Nanobody replacements at a helical face of acylphosphatase

An arginine stands out from the site this nanobody is modelled against, its long, charged side chain set among hydrophobic residues on a helix. The target is acylphosphatase from a Cloacimonadota bacterium. All structures and binding changes described here come from computation, and none has been observed experimentally.

Target sequence: MAVWELTVTGRVQGVGFRWFVKRLALGMEVTGWVRNMPDSSVLVLAQAQEDVLNVFVSLMRLGNSRASVAKIDISPLDDSKDYYDFEIRK

Starting nanobody: QVQLVESGGGSVQAGGSLRLSCAASGVTSDIASMGWFRQAPGKQREFVAAIILIVDYPYYADSVKGRFTITRDNAKNTMYLQMDSLKPEDTAVYYCNAKKSNRRLGRAQYWGQGTQVTVSS

Predicted structure:
């Protein structure tokens, strides 16, 4: 199990992107959360096996039809906390 | 309410093939994924394959990649698992699974009854 902090930049706020990420995560057994950031990026915390996280990131780059993902920065975390759901945070 | 019914299990010699079917009823447009898990005696249930519906993307466990193929027939609400090059370690009860998005309650998961797959050497 790994925990990654993902910073997603592009046209990713106000386009349904957080709901797309949540549906993707629920389909893949990824836990954590997603939120909008004040700088117009989207922050995702994702916990899963590392191979699952690689696929999850690849599919996030596709985005939904209204989003345009320019970049995803990956910051692996040494987080011992377990996440059991995937939620949208304010 | 989603109901899932598996079929197509059985016994086969190593190197053989089987095709599992999962007939789904009560499926709504908010299903996040449909897939297969398996449980061998004395082991925990493990992921096999799924289709992530929002991107129509098949995803496989490393242990079955290249040998198993998951497909879905939306018109029949049926999902299939084609299992080729079967090995004795593929012996397990195979379960169909559906995951549904829920705004307020997190995930809802639905399971079929399971179908036995036995691979003999």
């Amino acid at each position: 199990m790994a925990v990654w902090e993902l910073t997603v930049t592009g046209r990713v706020q106000g386009v349904g992107f957080r709901w797309f990420v949540k549906r993707l995560a629920l389909g893949m057994e990824v836990t954590g959360w997603v939120r909008n950031m004040p700088d117009s990026s989207v922050l995702v915390l994702a916990q899963a096996q590392e191979d699952v996280l690689n696929v999850f990131v690849s599919l996030m780059r596709l985005g939904n039809s209204r989003a345009s993902v320019a970049k995803i920065d990956i910051s692996p975390l040494d987080d011992s906390k377990d996440y059991y759901d995937f939620e949208i945070r304010k | 309410q989603v109901q899932l019914v598996e079929s197509g299990g059985g016994s086969v010699q190593a190197g053989g093939s089987l095709r599992l079917s999962c007939a789904a009823s009560g499926v709504t447009s908010d299903i996040a994924s449909m897939g297969w898990f398996r449980q061998a005696p004395g082991k925990q249930r493990e992921f096999v394959a799924a289709i992530i519906l929002i991107v129509d993307y098949p995803y496989y466990a490393d242990s079955v990649k290249g040998r198993f193929t998951i497909t879905r027939d939306n018109a029949k609400n049926t999902m299939y698992l084609q299992m080729d090059s079967l090995k004795p370690e593929d012996t397990a009860v195979y379960y169909c699974n559906a995951k549904k998005s829920n705004r307020r309650l997190g995930r809802a998961q639905y399971w079929g009854q399971g179908t036995q797959v036995t691979v003999s050497s």

Residues are numbered sequentially along each chain, not by an antibody scheme. The arginine is target Arg23, and it shares its helix with Phe20, Leu24, Leu26, Gly27 and Met28. Glu29 follows in a loop, and a second helix supplies Val55, Leu59 and Leu62. At the start, the nanobody's CDR1 lies along target Arg23, Leu26 and Gly27, its CDR2 covers hydrophobic residues of both helices, and CDR3 Lys99 forms a salt bridge with target Glu29. Every replacement is in the nanobody, and each variant is compared with the parent, the best design up to that point.

1. Ile54Leu with Tyr59Phe, both in CDR2, gives a far poorer predicted binder. In the parent, Ile54 rests against target Phe20 and Arg23, while Tyr59 makes no consistent contact. The variant cannot be placed reliably on the target, so neither the shifted branch point nor the lost hydroxyl can be singled out.

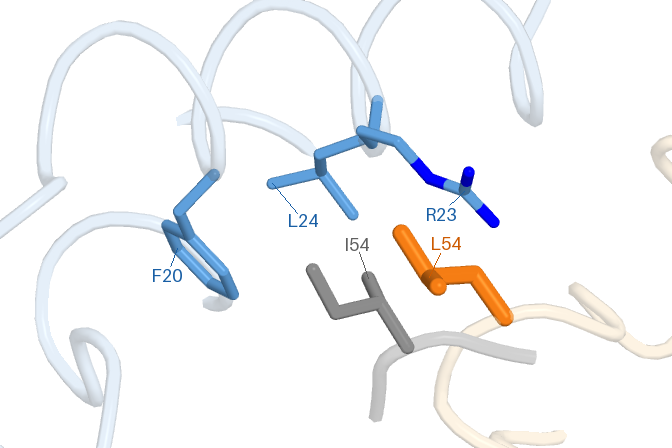
Ile54Leu beside target Phe20, Arg23 and Leu24, with the old side chain gray, the new one orange and target residues blue. Dashes in these pictures mark polar contacts in a single prediction; only those that persist from model to model count as bonds in the text.

2. Ala32Leu in CDR1 and Tyr57Val in CDR2 are together expected to enhance affinity. Ala32 reaches only target Leu26, whereas leucine also meets Arg23, plausibly along its aliphatic stem. Val57 keeps the tyrosine's contact with target Leu59 but gives up target Val55. Elsewhere, nanobody Val55 gains target Leu62, and Lys99 gains target Gly27. The credit cannot be divided, and both replacements enter the parent.

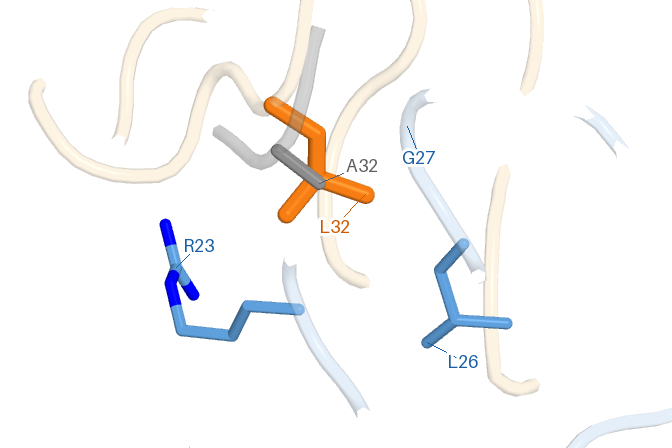
Ala32Leu with target Arg23, Leu26 and Gly27.

3. Leu32Tyr is expected to reduce affinity sharply. The parent's leucine lies against target Arg23 and Leu26, but with tyrosine no dependable binding arrangement emerges. A large, rigid ring probably cannot fit so close to the helix.

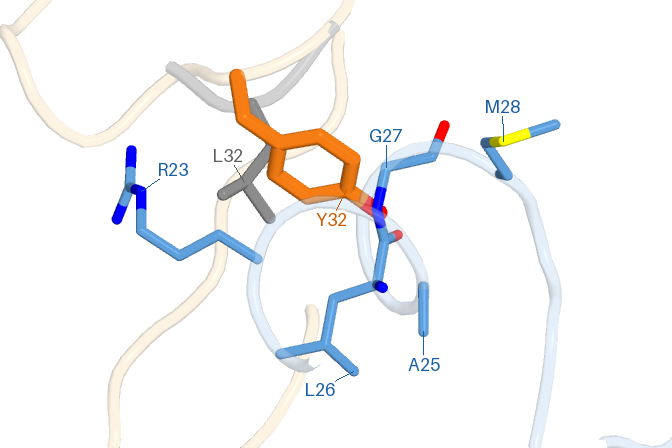
Leu32Tyr, laid onto the parent's pose, with target Arg23, Ala25, Leu26, Gly27 and Met28.

4. Ile52Glu in CDR2 makes a poorer predicted binder. Isoleucine contacts target Met28; glutamate reaches Leu24 and Leu59 as well, and nanobody Leu32 picks up target Gly27. The extra contact probably fails to repay the cost of taking a carboxylate out of water and leaving it among nonpolar side chains.

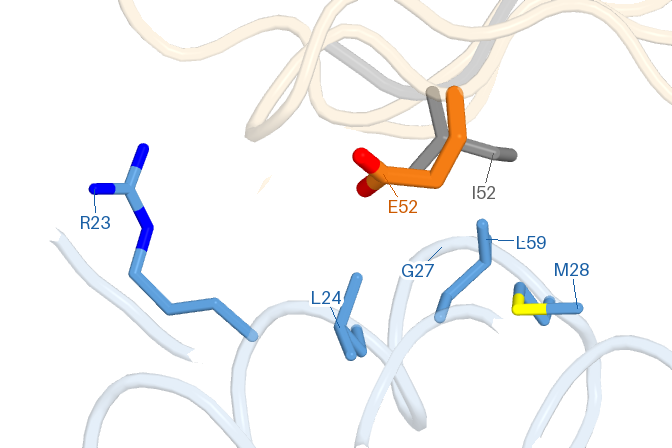
Ile52Glu with target Arg23, Leu24, Gly27, Met28 and Leu59.

5. With Ser33Phe in CDR1 and Lys99Phe in CDR3, predicted affinity falls steeply. In the parent both residues sit against target Gly27, with Ser33 hydrogen-bonded to its backbone and Lys99 paired with target Glu29. The variant has no trustworthy pose. Phenylalanine can make neither polar interaction and may crowd the helix, though either replacement could be responsible.

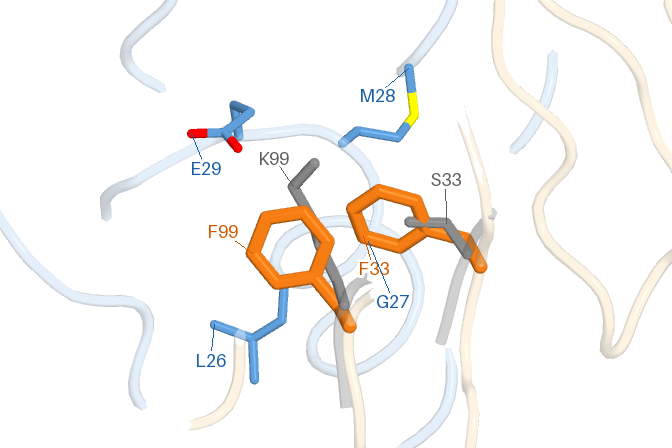
Lys99Phe and Ser33Phe, laid onto the parent's pose, with target Leu26, Gly27, Met28 and Glu29.

6. Ser33Thr with Val57Leu is expected to reduce affinity. Threonine stays against target Gly27 but loses the hydrogen bond, despite retaining a hydroxyl. Leu57 only grazes target Leu59 and Leu62, where valine had firm contact with Leu59. Nanobody Lys99 also leaves target Gly27, while Leu32 gains it and Ile52 gains target Leu24. Both replaced positions lose something, so either may contribute.

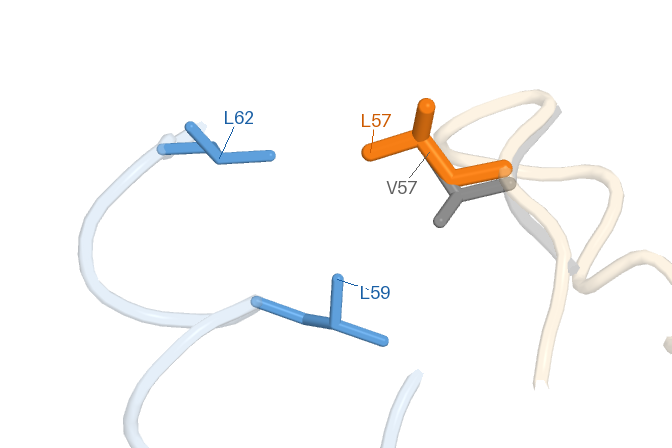
Val57Leu with target Leu59 and Leu62.

7. Ile54Leu, this time alone, yields a poorer predicted binder. Isoleucine touches target Trp19, Phe20 and Arg23 in this parent, and leucine trades Trp19 for Leu24. Nanobody Val55 loses target Leu62, Leu32 gains target Gly27, and framework Asp62 comes against the like-charged target Asp51. The two side chains are isomers, so shape appears to matter here, perhaps by setting how CDR2 sits.

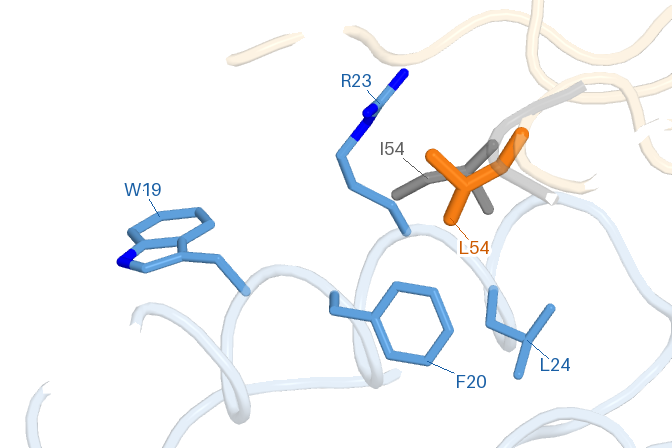
Ile54Leu with target Trp19, Phe20, Arg23 and Leu24.

8. Ser101Asp and Arg107Gln, both in CDR3, leave predicted affinity about the same. Aspartate turns a marginal contact with target Arg23 into a salt bridge. Arg107 had bridged to target Glu29, lain against Leu26 and hydrogen-bonded to its backbone, whereas glutamine merely brushes both residues. Nanobody Gln109 gains a hydrogen bond to target Glu29. Gains and losses may cancel, or these interactions may be worth little, and the parent is kept.

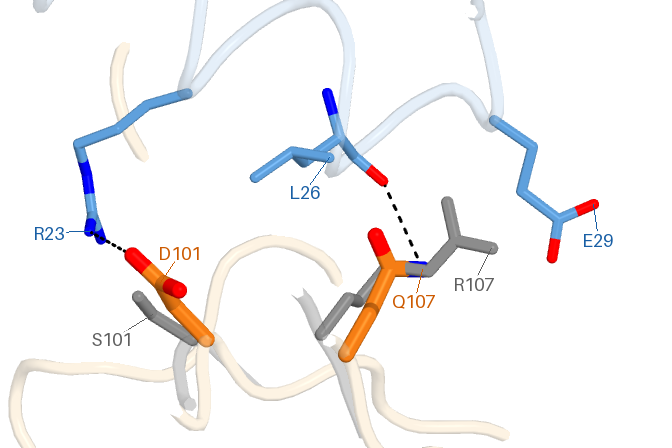
Arg107Gln and Ser101Asp with target Arg23, Leu26 and Glu29.

9. Gln109Asn in CDR3 is neither a better nor a poorer predicted binder. The parent's glutamine only just reaches target Glu29, and the shorter amide has no consistent partner. So faint a contact apparently costs little to lose.

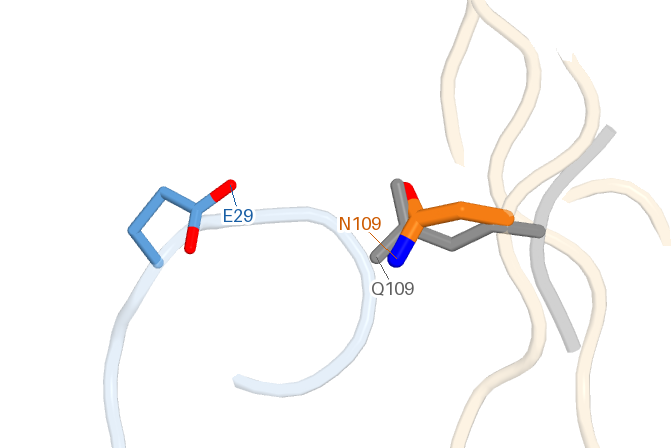
Gln109Asn with target Glu29.

10. Val55Ser in CDR2, combined with Arg107Ser, is expected to reduce affinity greatly. Nanobody Val55 spans both helices, touching target Phe20, Leu59 and Leu62, while Arg107 engages target Leu26 and Glu29. The variant cannot be positioned with confidence. Since variant 8 tolerates losing Arg107, suspicion falls on putting a small polar residue into the hydrophobic patch, although that replacement is not isolated.

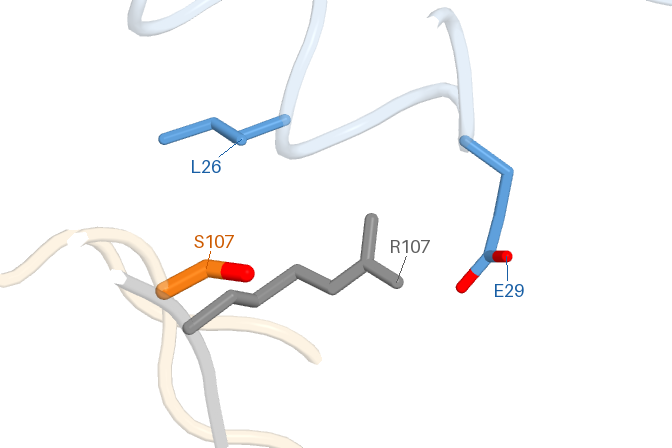
Arg107Ser with target Leu26 and Glu29.

11. Leu32Ala with Tyr59Glu produces a much poorer predicted binder. Leu32 covers target Arg23 and Leu26, and nanobody Tyr59 in this parent lies against target Met28 and Val55. No reliable complex is obtained. The starting design docks with alanine at 32, so a charge on that nonpolar surface is the likelier problem, but both may contribute.

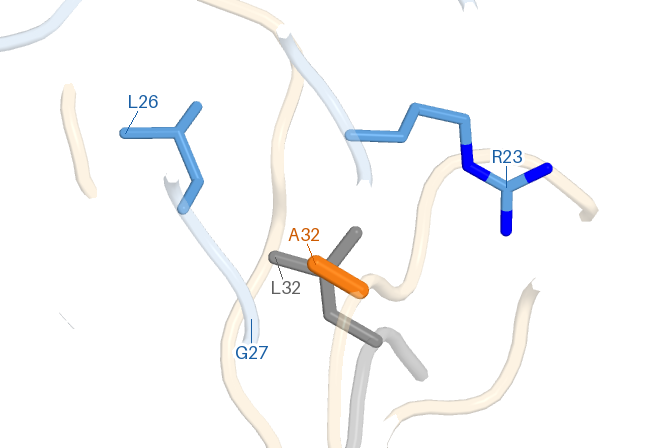
Leu32Ala with target Arg23, Leu26 and Gly27.

12. Ser101Thr is expected to leave affinity essentially unchanged. Serine and threonine both skim target Arg23, so the added methyl group seems to find nothing useful at this edge of the interface.

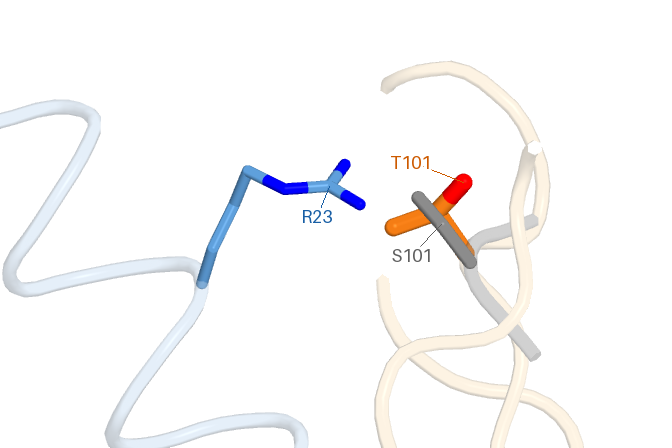
Ser101Thr with target Arg23.

13. For Ile52Phe with Arg107Pro, the expected reduction in affinity is large. The parent has Ile52 against target Met28 and Arg107 at target Leu26 and Glu29, while the variant finds no convincing pose. The ring may be too bulky beside Met28, or proline may distort the CDR3 backbone; the pair does not distinguish these.

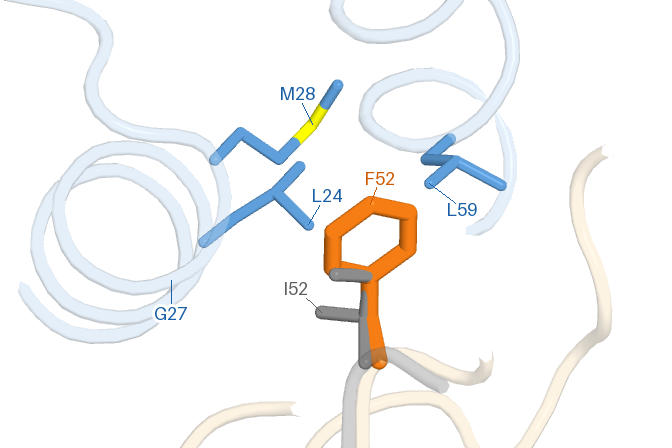
Ile52Phe with target Leu24, Gly27, Met28 and Leu59.

14. Val57Gln gives a better predicted binder and becomes the parent. Both side chains contact target Leu59 and no new hydrogen bond appears, so the contacts do not explain the gain. Possibly glutamine lays its methylene groups on the leucine while keeping its amide in water.

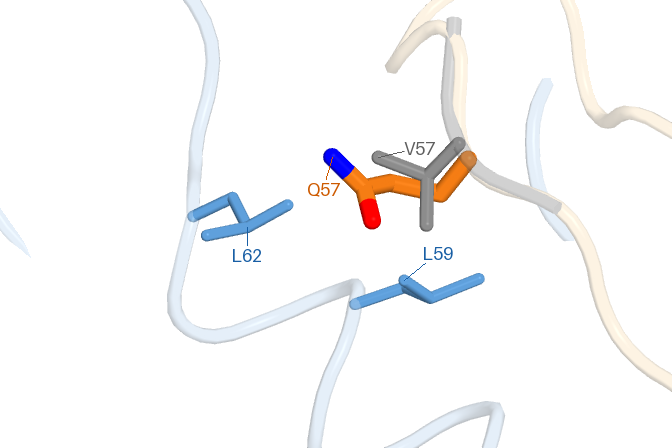
Val57Gln with target Leu59 and Leu62.

15. Leu32Val makes little difference to predicted affinity. Valine keeps target Arg23 and Leu26 and adds Gly27. Nanobody Ile52 also reaches target Gly27, and the backbone of nanobody Ser29 hydrogen-bonds to target Arg23. Either branched aliphatic residue seems to suit the position, and leucine stays.

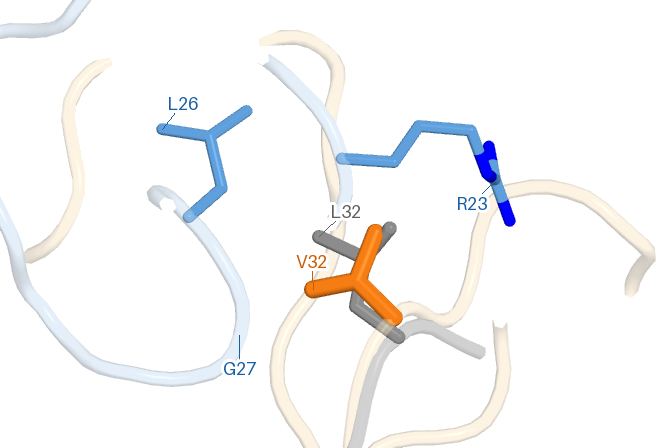
Leu32Val with target Arg23, Leu26 and Gly27.

16. Leu105Gly and Arg107Ala, both in CDR3, are expected to enhance affinity, and both are carried forward. Leu105 has no steady partner, while glycine comes lightly against target Lys22, Leu26 and Phe86. Arg107 in this parent contacts only target Leu26, and alanine weakens even that. The backbone of nanobody Ser29 gains its hydrogen bond to target Arg23. Trimming the loop may let it settle closer, or relieve repulsion near target Lys22 and Arg23, but the two effects cannot be separated.

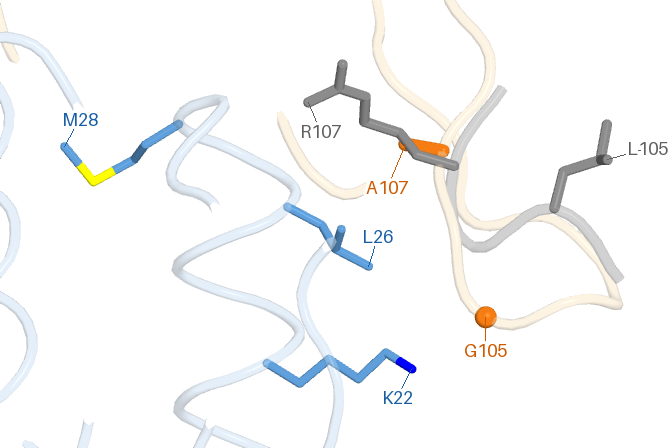
Arg107Ala and Leu105Gly with target Lys22, Leu26 and Met28.

17. Lys99Arg with Ser101Leu is a comparable predicted binder to the parent, which is retained. Arginine preserves the contact with target Gly27 and the Glu29 salt bridge, adding a hydrogen bond to the Leu26 backbone. Leu101, like serine, only skims target Arg23, and now Leu26 too. Nanobody Gln109 loses the hydrogen bond it makes to target Glu29 in this parent, which may offset the new one.

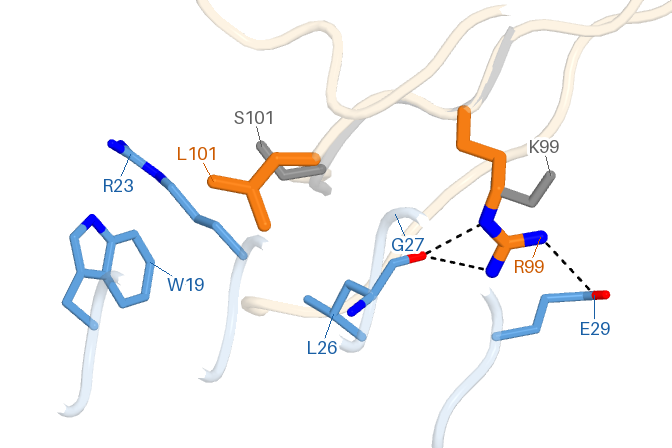
Lys99Arg and Ser101Leu with target Trp19, Arg23, Leu26, Gly27 and Glu29.

18. Leu32His with Gln109Phe is a far poorer predicted binder. Histidine keeps target Arg23 but loses Leu26, and phenylalanine gives up the hydrogen bond to target Glu29 without finding another partner. The Ser29 bond to target Arg23 and the Lys99 contact with target Gly27 also disappear. The result echoes tyrosine at 32, and variant 9 suggests that 109 is forgiving, so the histidine ring is the stronger suspect, though it is not tested alone.

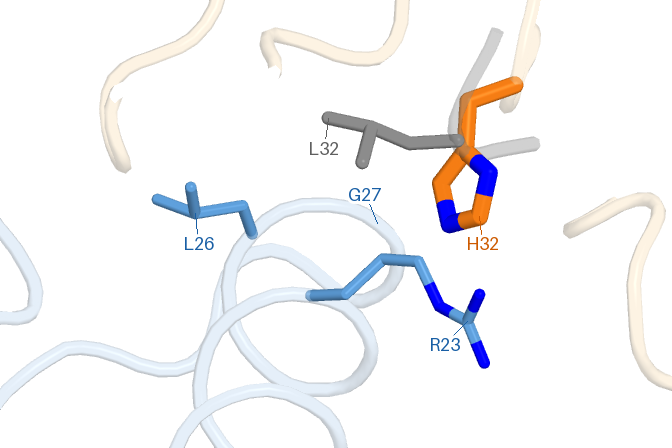
Leu32His with target Arg23, Leu26 and Gly27.

The best design is variant 16, which differs from the start by Ala32Leu, Tyr57Gln, Leu105Gly and Arg107Ala. It is a far better predicted binder than the starting nanobody, and its interface is modelled with confidence.

Final nanobody: QVQLVESGGGSVQAGGSLRLSCAASGVTSDILSMGWFRQAPGKQREFVAAIILIVDQPYYADSVKGRFTITRDNAKNTMYLQMDSLKPEDTAVYYCNAKKSNRRGGAAQYWGQGTQVTVSS

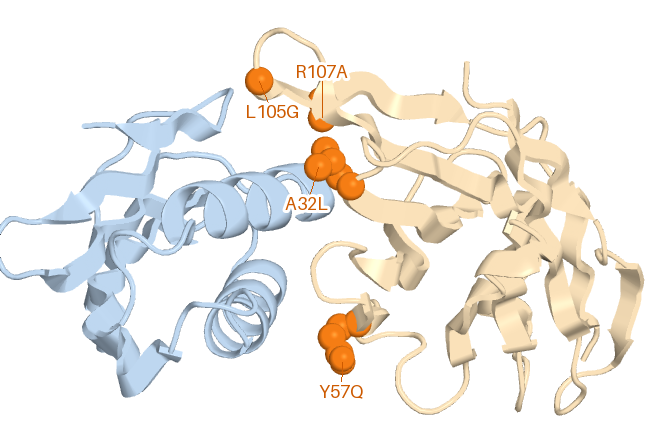
The final complex, with the target pale blue, the nanobody pale orange and the side chains that differ from the start as orange spheres.

What this target wants, as far as the predictions go, is closely fitted hydrophobic cover across its two helices, with a few polar interactions alongside. In CDR2 they favor Ile52 against target Met28, Ile54 against target Phe20 and Arg23, and Val55 between target Phe20, Leu59 and Leu62. Nanobody Tyr59 covers target Met28 and Val55, and glutamine outdoes valine at 57, beside target Leu59. In CDR1 they favor leucine or valine at 32, over target Arg23 and Leu26, and serine at 33, where it can bond to the target Gly27 backbone. In CDR3, lysine or arginine at 99 pairs with target Glu29, small residues at 105 and 107 are favored as a pair, and 101 tolerates varied side chains.

The predictions most clearly disfavor tyrosine at 32, glutamate at 52 and leucine at 54. On evidence from paired replacements only, they also argue against histidine at 32, phenylalanine at 33, 52 or 99, serine at 55, glutamate at 59 and proline at 107. Additional contacts do not by themselves improve predicted affinity here; what seems to count is a side chain whose shape and polarity match the surface beneath it.